# Mutating a helical minibinder against TsaE

The surface this binder covered on its target, the tRNA threonylcarbamoyladenosine biosynthesis protein TsaE from Bacteroidales, consisted mainly of short helical stretches and an adjoining loop. Leucines, an alanine and a proline lay there among several acidic side chains, and the 66-residue minibinder met them with two helices. All structures and outcomes below came from computer models, and none was checked by experiment.

Target sequence: MSTIHIPSLAYLHDAAQEFFRAVGPAPRVVAFYGEMGAGKTTFIKALCEALGVRDAINSPTFAIVNEYVGRDADHLIYHFDFYRIRTLAEALDIGTEDYFERPSWSFIEWPERIESLLPPQAVRVYITEQADGARELTISD

Starting binder: MSEERRRELRERKRELVREYREAAAAGSAEGVAEVLRRIEELHKEMMEEERRHKRAVAKEVIEAYA

Backbone model:
Amino acid sequence: MSTIHIPSLAYLHDAAQEFFRAVGPAPRVVAFYGEMGAGKTTFIKALCEALGVRDAINSPTFAIVNEYVGRDADHLIYHFDFYRIRTLAEALDIGTEDYFERPSWSFIEWPERIESLLPPQAVRVYITEQADGARELTISD
Amino acid sequence: MSEERRRELRERKRELVREYREAAAAGSAEGVAEVLRRIEELHKEMMEEERRHKRAVAKEVIEAYA
Repeated sequence: MSTIHIPSLAYLHDAAQEFFRAVGPAPRVVAFYGEMGAGKTTFIKALCEALGVRDAINSPTFAIVNEYVGRDADHLIYHFDFYRIRTLAEALDIGTEDYFERPSWSFIEWPERIESLLPPQAVRVYITEQADGARELTISD
Repeated sequence: MSEERRRELRERKRELVREYREAAAAGSAEGVAEVLRRIEELHKEMMEEERRHKRAVAKEVIEAYA
């Protein structure tokens, strides 16, 4: 269990480095828990940038998943947003579980709808906003 | 859980996902509902085994350094 304190947006890239030190360099499935506006998308953007993604990074809208290429072209990066799905069947219909078996990063917003599809060794990150607007990330790995 | 056990449980999940797709293709609402329930049950089993493994490893590390 690791904790990362993010006092401001200026710390995001340092926080991304702390994350990869805690989790390691090998691709993982990473599930992000937190309220809307807690900073999940913002932190995922920093993680993708630390992996060398140069493309515009946005939460998926209709596709549920976006694919990126970073520094290491052999390990793709997937950003999932399950906010809009209503049933596990919808996630199964797009082959969600197949993505988690790839040698790739999967950064997942709103994993609650697809909890039963997560590998048991998935990294779980909880983001909370503090009273002063800072964020605290708790990494359960 | 051991790597061998993880592979075994992953294969069981893959089989359930295949059964989901078969039931959905057949238009069987009852079949779909049953397979989804089994996927959730398997996931609970996998999570419990992983939690026990992590606790056992942590305990061994503490005891080795005590």

In the starting model, Lys13, Arg14, Val17, Tyr20 and Arg21 faced the target from the binder's first helix, joined by Leu36, His43, Met46, Met47 and Glu50 from the second and by Met1 at the N-terminus. Each mutant carried two mutations in the binder and was compared with the reference, meaning the best design up to that point.

1. Swapping in K13F and A23L was predicted to leave a much weaker binder. Binder Lys13 had rested against target Glu97 and hydrogen-bonded to the backbone of target Leu117, while binder Ala23 had no stable contact. Phenylalanine cannot make that bond, and leucine needs more room than alanine. The mutant could not be placed reliably on the target, however, so neither mutation could be singled out.

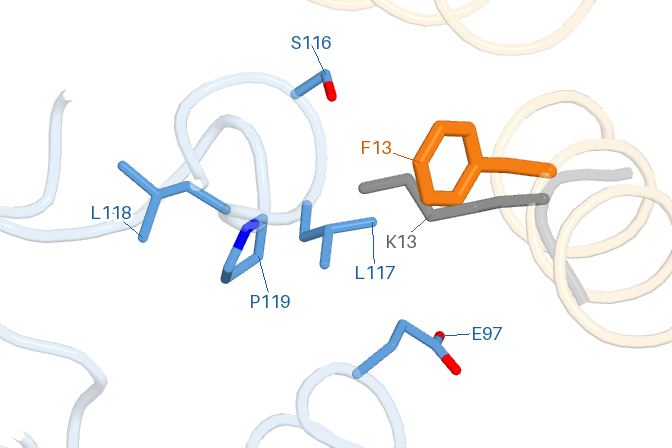
K13F overlaid on the earlier design's pose near target Glu97 and Leu117, with the old side chain gray, the new one orange and target residues blue. In every panel, a dashed line is a polar contact in that particular model; the text goes by what most predictions agree on, which may be fewer bonds.

2. The Y20F and K54I mutant came back with lower predicted affinity. Binder Tyr20 had packed against target Ala89 and Leu92 and hydrogen-bonded to target Asp93 and the Ala89 backbone. Phenylalanine kept the packing but, lacking the hydroxyl, lost both bonds, a plausible cause of the decline. Binder Lys54 had only grazed target Asp141, and isoleucine made no lasting contact. A few contacts also shifted elsewhere.

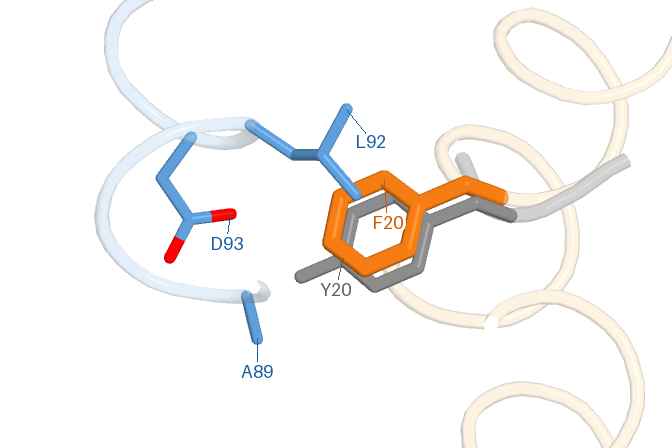
Y20F beside target Ala89, Leu92 and Asp93.

3. With R21Y and L36I, the modelled interaction was essentially unaffected, and the reference stayed. Binder Arg21 gave up its salt bridge to target Asp98, while the tyrosine lay against target Leu92 and hydrogen-bonded to its backbone. On the second helix, Leu36 had touched target Leu88, whereas isoleucine reached target Ala89 and Leu92. The new packing may have offset the lost charge pair.

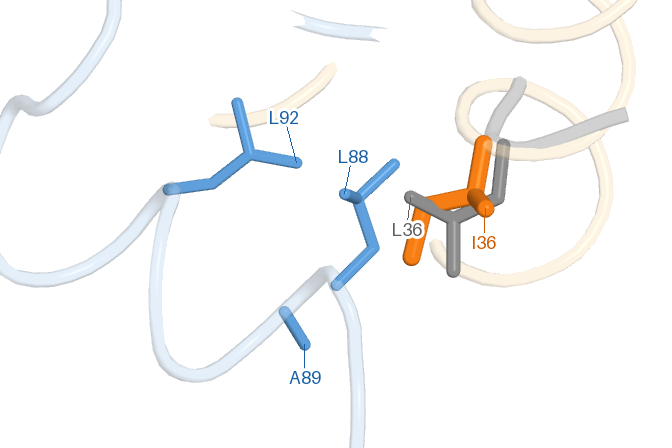
L36I beside target Leu88, Ala89 and Leu92.

4. Introducing K13M and M47D was predicted to weaken binding greatly, and no dependable complex emerged. Methionine at binder position 13 removed the amine that had bonded to the backbone of target Leu117. Aspartate at position 47 put a short, charged side chain where methionine had covered target Pro120, whose nonpolar ring offers a carboxylate little. Either could have contributed.

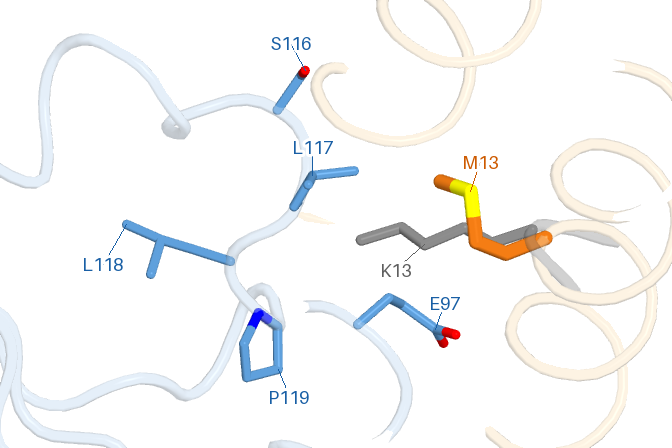
K13M overlaid on the earlier design's pose near target Glu97 and Leu117.

5. Predicted affinity went up for L36I and H53Y, and this mutant became the reference. Binder Ile36 again traded target Leu88 for Ala89 and Leu92, and binder Ile39 now met target Leu92 as well. Position 53 had no consistent contact as histidine or tyrosine. A better fit of branched side chains against this hydrophobic patch was a reasonable explanation, although L36I was never tested alone.

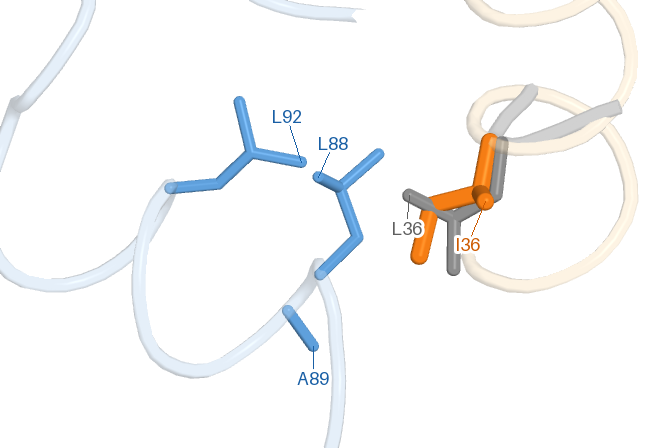
L36I with target Leu88, Ala89 and Leu92.

6. Under I39F and M46F, interaction with the target was predicted to be strongly disfavoured. Binder Ile39 had sat against target Leu92, and binder Met46 against target Pro120. Both replacements remained hydrophobic but brought broad, rigid rings that may have crowded the interface. Without a trustworthy binding position, that remained a guess.

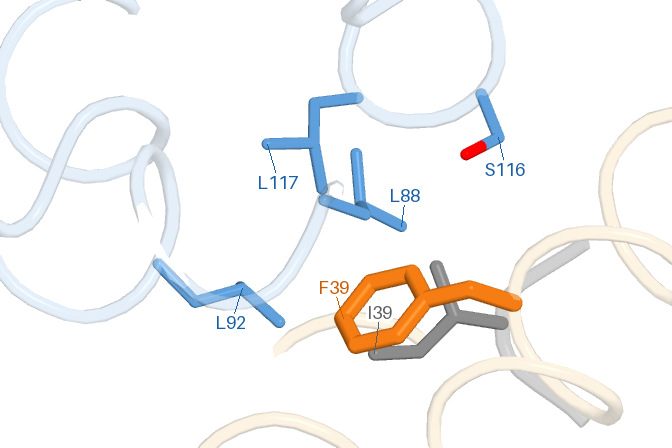
I39F near target Leu88, Leu92, Ser116 and Leu117.

7. Swapping in R6N and R21P gave what was expected to be a far weaker binder. Binder Arg6 lost only a glancing contact with target Gln121, but position 21 lost its salt bridge to target Asp98. Tyrosine had given up the same bridge in mutant 3 without an overall penalty. Proline, though, offered no replacement contact and tends to disrupt helices, making it the likelier culprit.

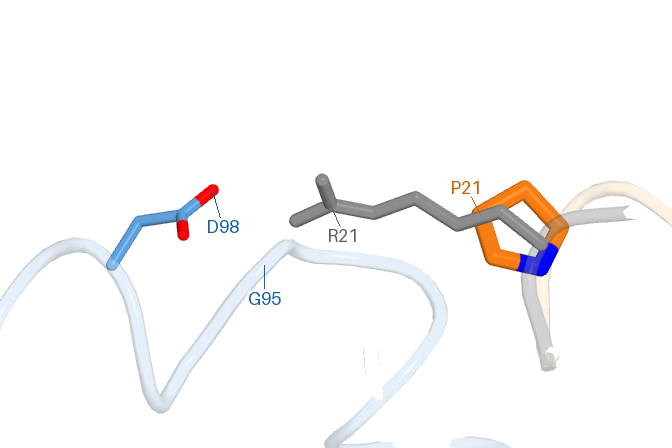
R21P near target Gly95 and Asp98.

8. The M1K and E45L mutant registered a rise in predicted affinity and took over as the reference. Binder Met1 had touched target Pro120, but neither Lys1 nor Leu45 held a target contact. Elsewhere, binder Lys13 gained a salt bridge to target Glu97, and binder Glu50 reached target Gln121. Any benefit appeared indirect, perhaps because both mutations made the binder less negative opposite an acidic surface.

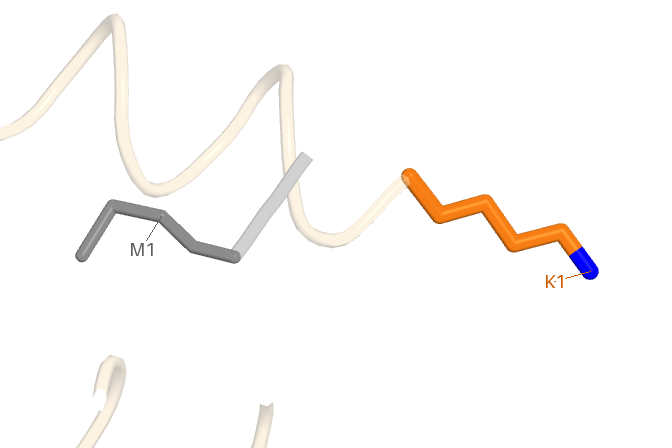
M1K with the old binder overlaid on the new pose and no target residue close enough to draw.

9. With R21V and E50V, the computed interaction was heavily disfavoured, and the mutant found no convincing place on the target. Binder Arg21 had paired with target Asp98, and binder Glu50 had lain along target Pro120 and Gln121. Valine is short, uncharged and a relatively poor helix former, so it may have failed to span either gap.

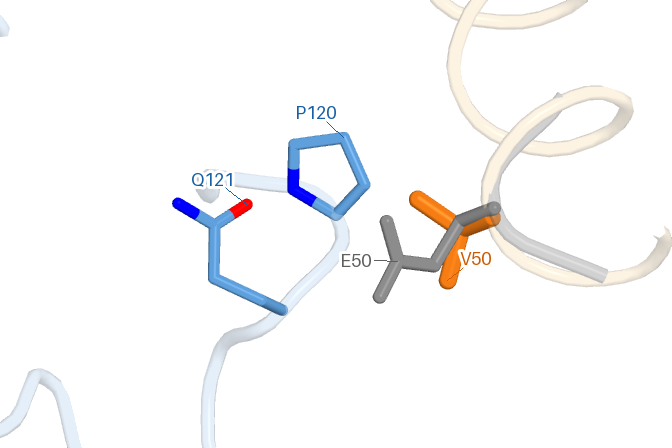
E50V overlaid on the earlier design's pose near target Pro120 and Gln121.

10. Putting in I36F and H43L was predicted to leave a much poorer binder, with no reliable pose. Binder Ile36 had by now nestled against target Leu88, Ala89 and Leu92, where a ring might not fit. Binder His43 had packed against target Glu115 and Ser116 and hydrogen-bonded to their backbone, which leucine's side chain cannot do. The two effects could not be separated.

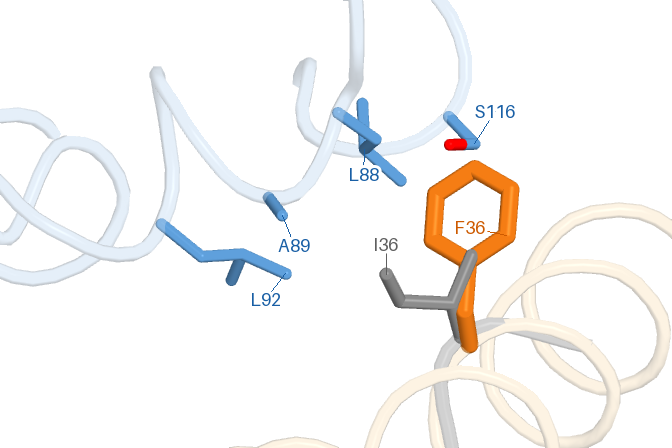
I36F overlaid on the earlier design's pose near target Leu88, Ala89, Leu92 and Ser116.

11. Predicted affinity was roughly flat for L45E and Y53H, so the reference was kept. These mutations restored two starting residues, and neither position engaged the target before or after. Binder Lys13 lost its packing and salt bridge with target Glu97 at little apparent cost. The result suggested that the earlier gains owed more to L36I and M1K than to their partners.

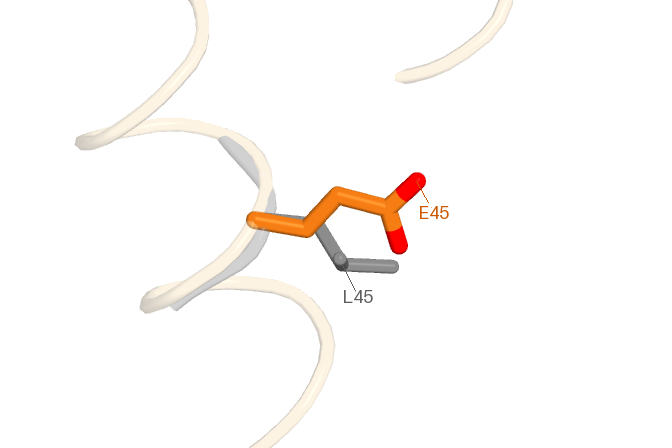
L45E, with no target residue close enough to draw.

12. In the K13N and E40F mutant, interaction was predicted to be sharply disfavoured. In the reference, binder Lys13 packed against target Glu97 and Leu117, formed a salt bridge with the former, and hydrogen-bonded to the target backbone at Ser116 and Leu117. Asparagine was probably too short to fill that space. Phenylalanine also added bulk where binder Glu40 had met target Ser116. The resulting pose was too uncertain to interpret.

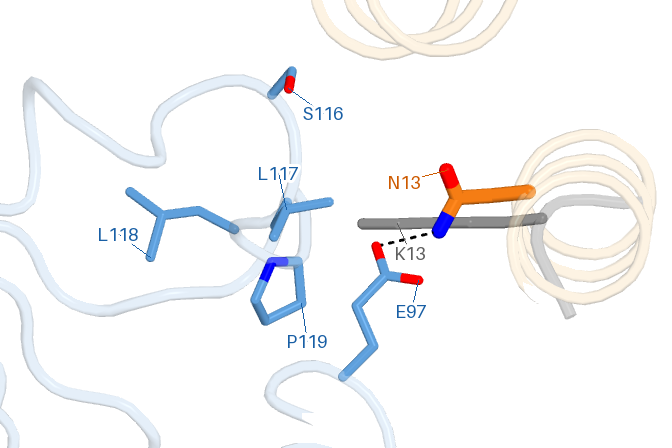
K13N near target Glu97, Ser116 and Leu117.

13. Swapping in K13Q and E40R was also expected to make a far weaker binder, again without a credible complex. Glutamine is longer than asparagine, but its polar amide may have been a poor neighbour for target Leu117. Arginine reversed the binder's charge beside target Ser116. Since this mutant and the previous one both replaced Glu40, the losses could not be pinned on position 13.

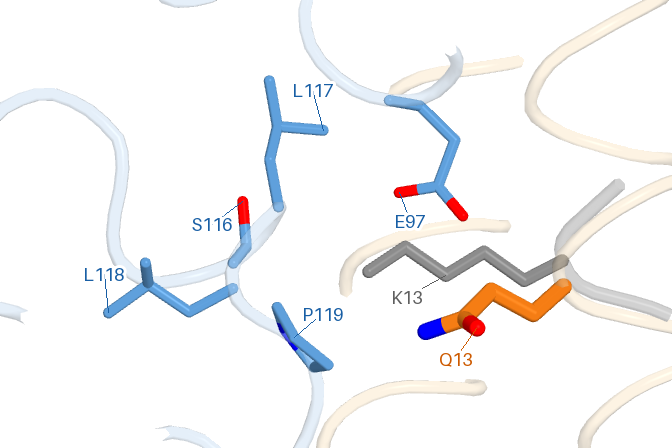
K13Q overlaid on the earlier design's pose near target Glu97, Ser116 and Leu117.

14. The E34R and I36E mutant showed a steep drop in predicted affinity. Binder position 34 made no stable contact in either form. Glu36 still touched target Leu88 and hydrogen-bonded to the backbone of target Ala89, but it lost the isoleucine's packing against Ala89 and Leu92. One hydrogen bond probably could not repay the cost of putting a charge on this hydrophobic patch.

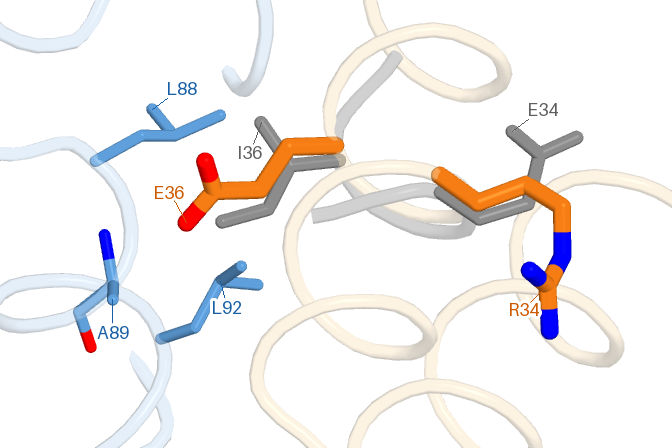
I36E and E34R, with target Leu88, Ala89 and Leu92.

15. Under K1G and K13F, interaction with the target was predicted to be favoured, making this the new reference. Binder position 1 stayed out of contact. Phe13 gave up the lysine's salt bridge and hydrogen bonds but still packed against target Glu97 and Leu117, while binder Arg21 picked up a salt bridge to Glu97. Filling this space may therefore have mattered more than bringing a charge to it. K13F had also been in mutant 1, so that large loss more likely reflected A23L or the different background.

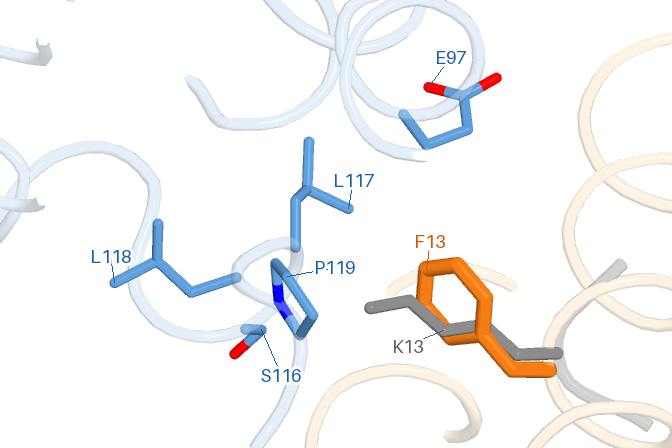
K13F near target Glu97, Ser116 and Leu117.

16. Introducing R14Q and E50G was predicted to weaken the binder severely, and its position on the target became uncertain. Glutamine lacked the charge for binder Arg14's salt bridge with target Glu101. Glycine removed the side chain that had lain against target Pro120 and Gln121, and may also have loosened the second helix.

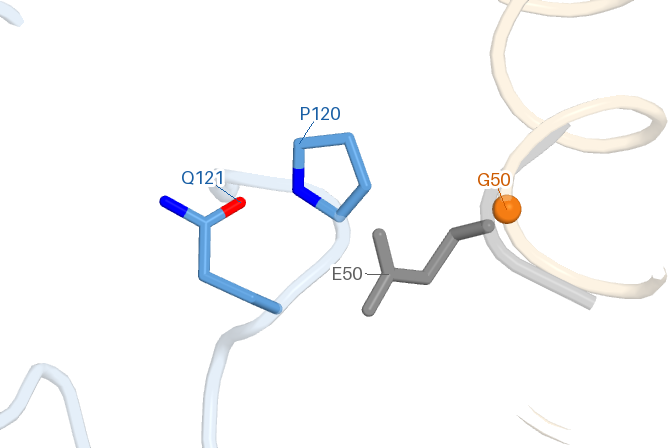
E50G overlaid on the earlier design's pose near target Pro120 and Gln121.

17. Predicted affinity fell a long way for R14L and Y20V, with no well-defined complex. Leucine could not pair with target Glu101 as binder Arg14 had. Valine had neither Tyr20's ring for covering target Ala89 and Leu92 nor its hydroxyl for bonding to Ala89 and Asp93. Removing two polar anchors from one helix plausibly explained the loss, though their shares were unknown.

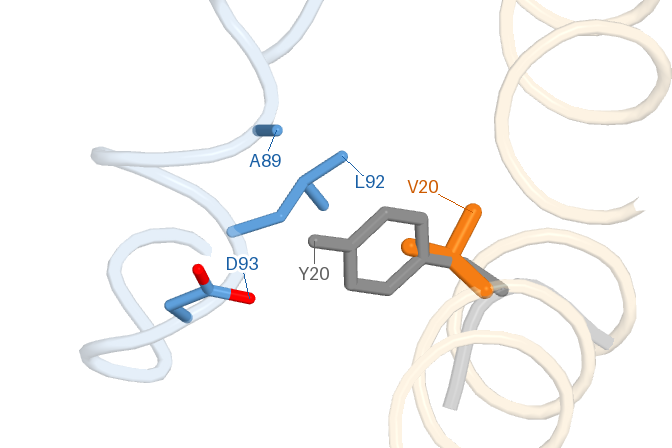
Y20V overlaid on the earlier design's pose near target Ala89, Leu92 and Asp93.

18. With E15A and M46Q, the modelled interaction was about unchanged, and the reference remained. Binder position 15 did not engage the target as either residue. Gln46 lay against target Pro120 just as methionine had, suggesting that a flexible side chain of similar length could serve here even with a polar tip.

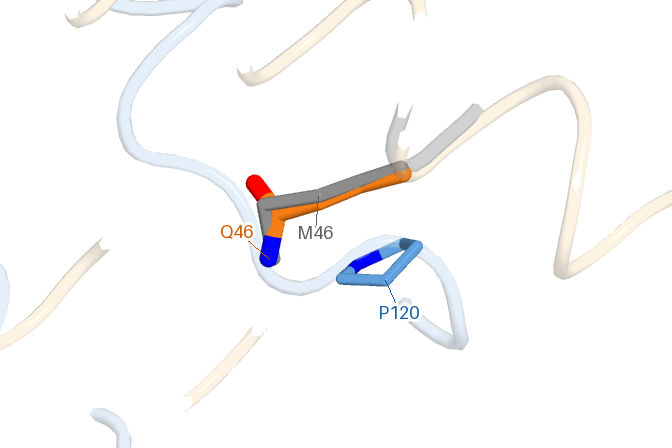
M46Q against target Pro120.

19. Swapping in Y20F and I39Y was predicted to produce a much weaker binder, which could not be positioned with confidence. As in mutant 2, the binder lost the hydroxyl that bonded to target Ala89 and Asp93. Binder Ile39 had only brushed target Leu92, Ser116 and Leu117, but tyrosine may have been too large for the gap, echoing the phenylalanine in mutant 6.

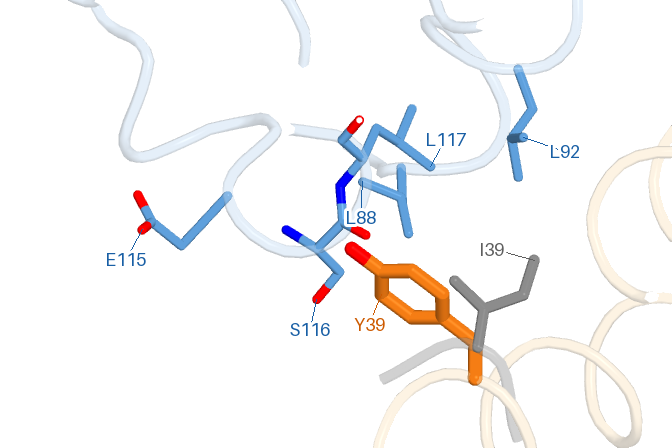
I39Y overlaid on the earlier design's pose near target Leu88, Leu92, Glu115, Ser116 and Leu117.

The best design overall was mutant 15, which carried M1G, K13F, L36I, E45L and H53Y relative to the start. It was predicted to bind far better than the starting design, with a confidently modelled interface.

Final binder: GSEERRRELRERFRELVREYREAAAAGSAEGVAEVIRRIEELHKLMMEEERRYKRAVAKEVIEAYA

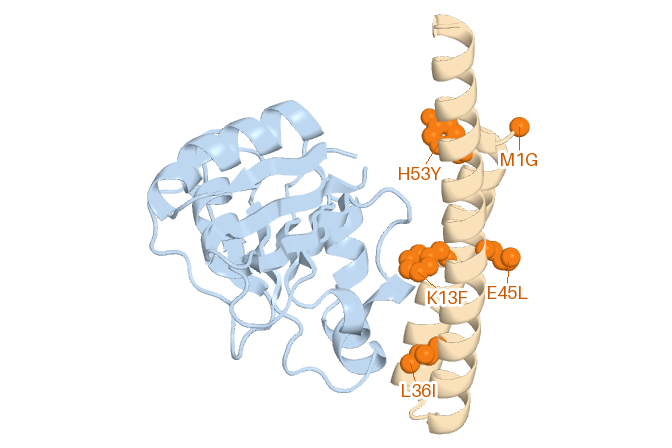
The final complex, with the target pale blue, the binder pale orange and side chains that differ from the start shown as orange spheres.

For this target, the predictions favoured compact hydrophobic packing supported by polar anchors, although paired mutations left individual contributions uncertain. The patch at target Leu88, Ala89 and Leu92 suited isoleucine at binder position 36 and tyrosine at 20, whose hydroxyl also reached target Asp93. Phenylalanine at binder position 13 could fill the space by target Glu97 and Leu117, with binder Val17 also against Glu97. Binder Arg14 and Arg21 answered the charges of target Glu101, Glu97 and Asp98, though tyrosine at 21 was tolerated in one pairing.

Along the binder's second helix, the models favoured keeping His43 to bond with the backbone of target Glu115, and long, flexible side chains at 46, 47 and 50 to cover target Pro120 and Gln121. Mutants fared poorly with aromatic rings at binder positions 36, 39 or 46, acids at 36 or 47, proline or valine at 21, or smaller polar residues at 13. The same held for replacing Arg14, Tyr20, Glu40, His43 or Glu50, so the predictions favoured leaving those in place.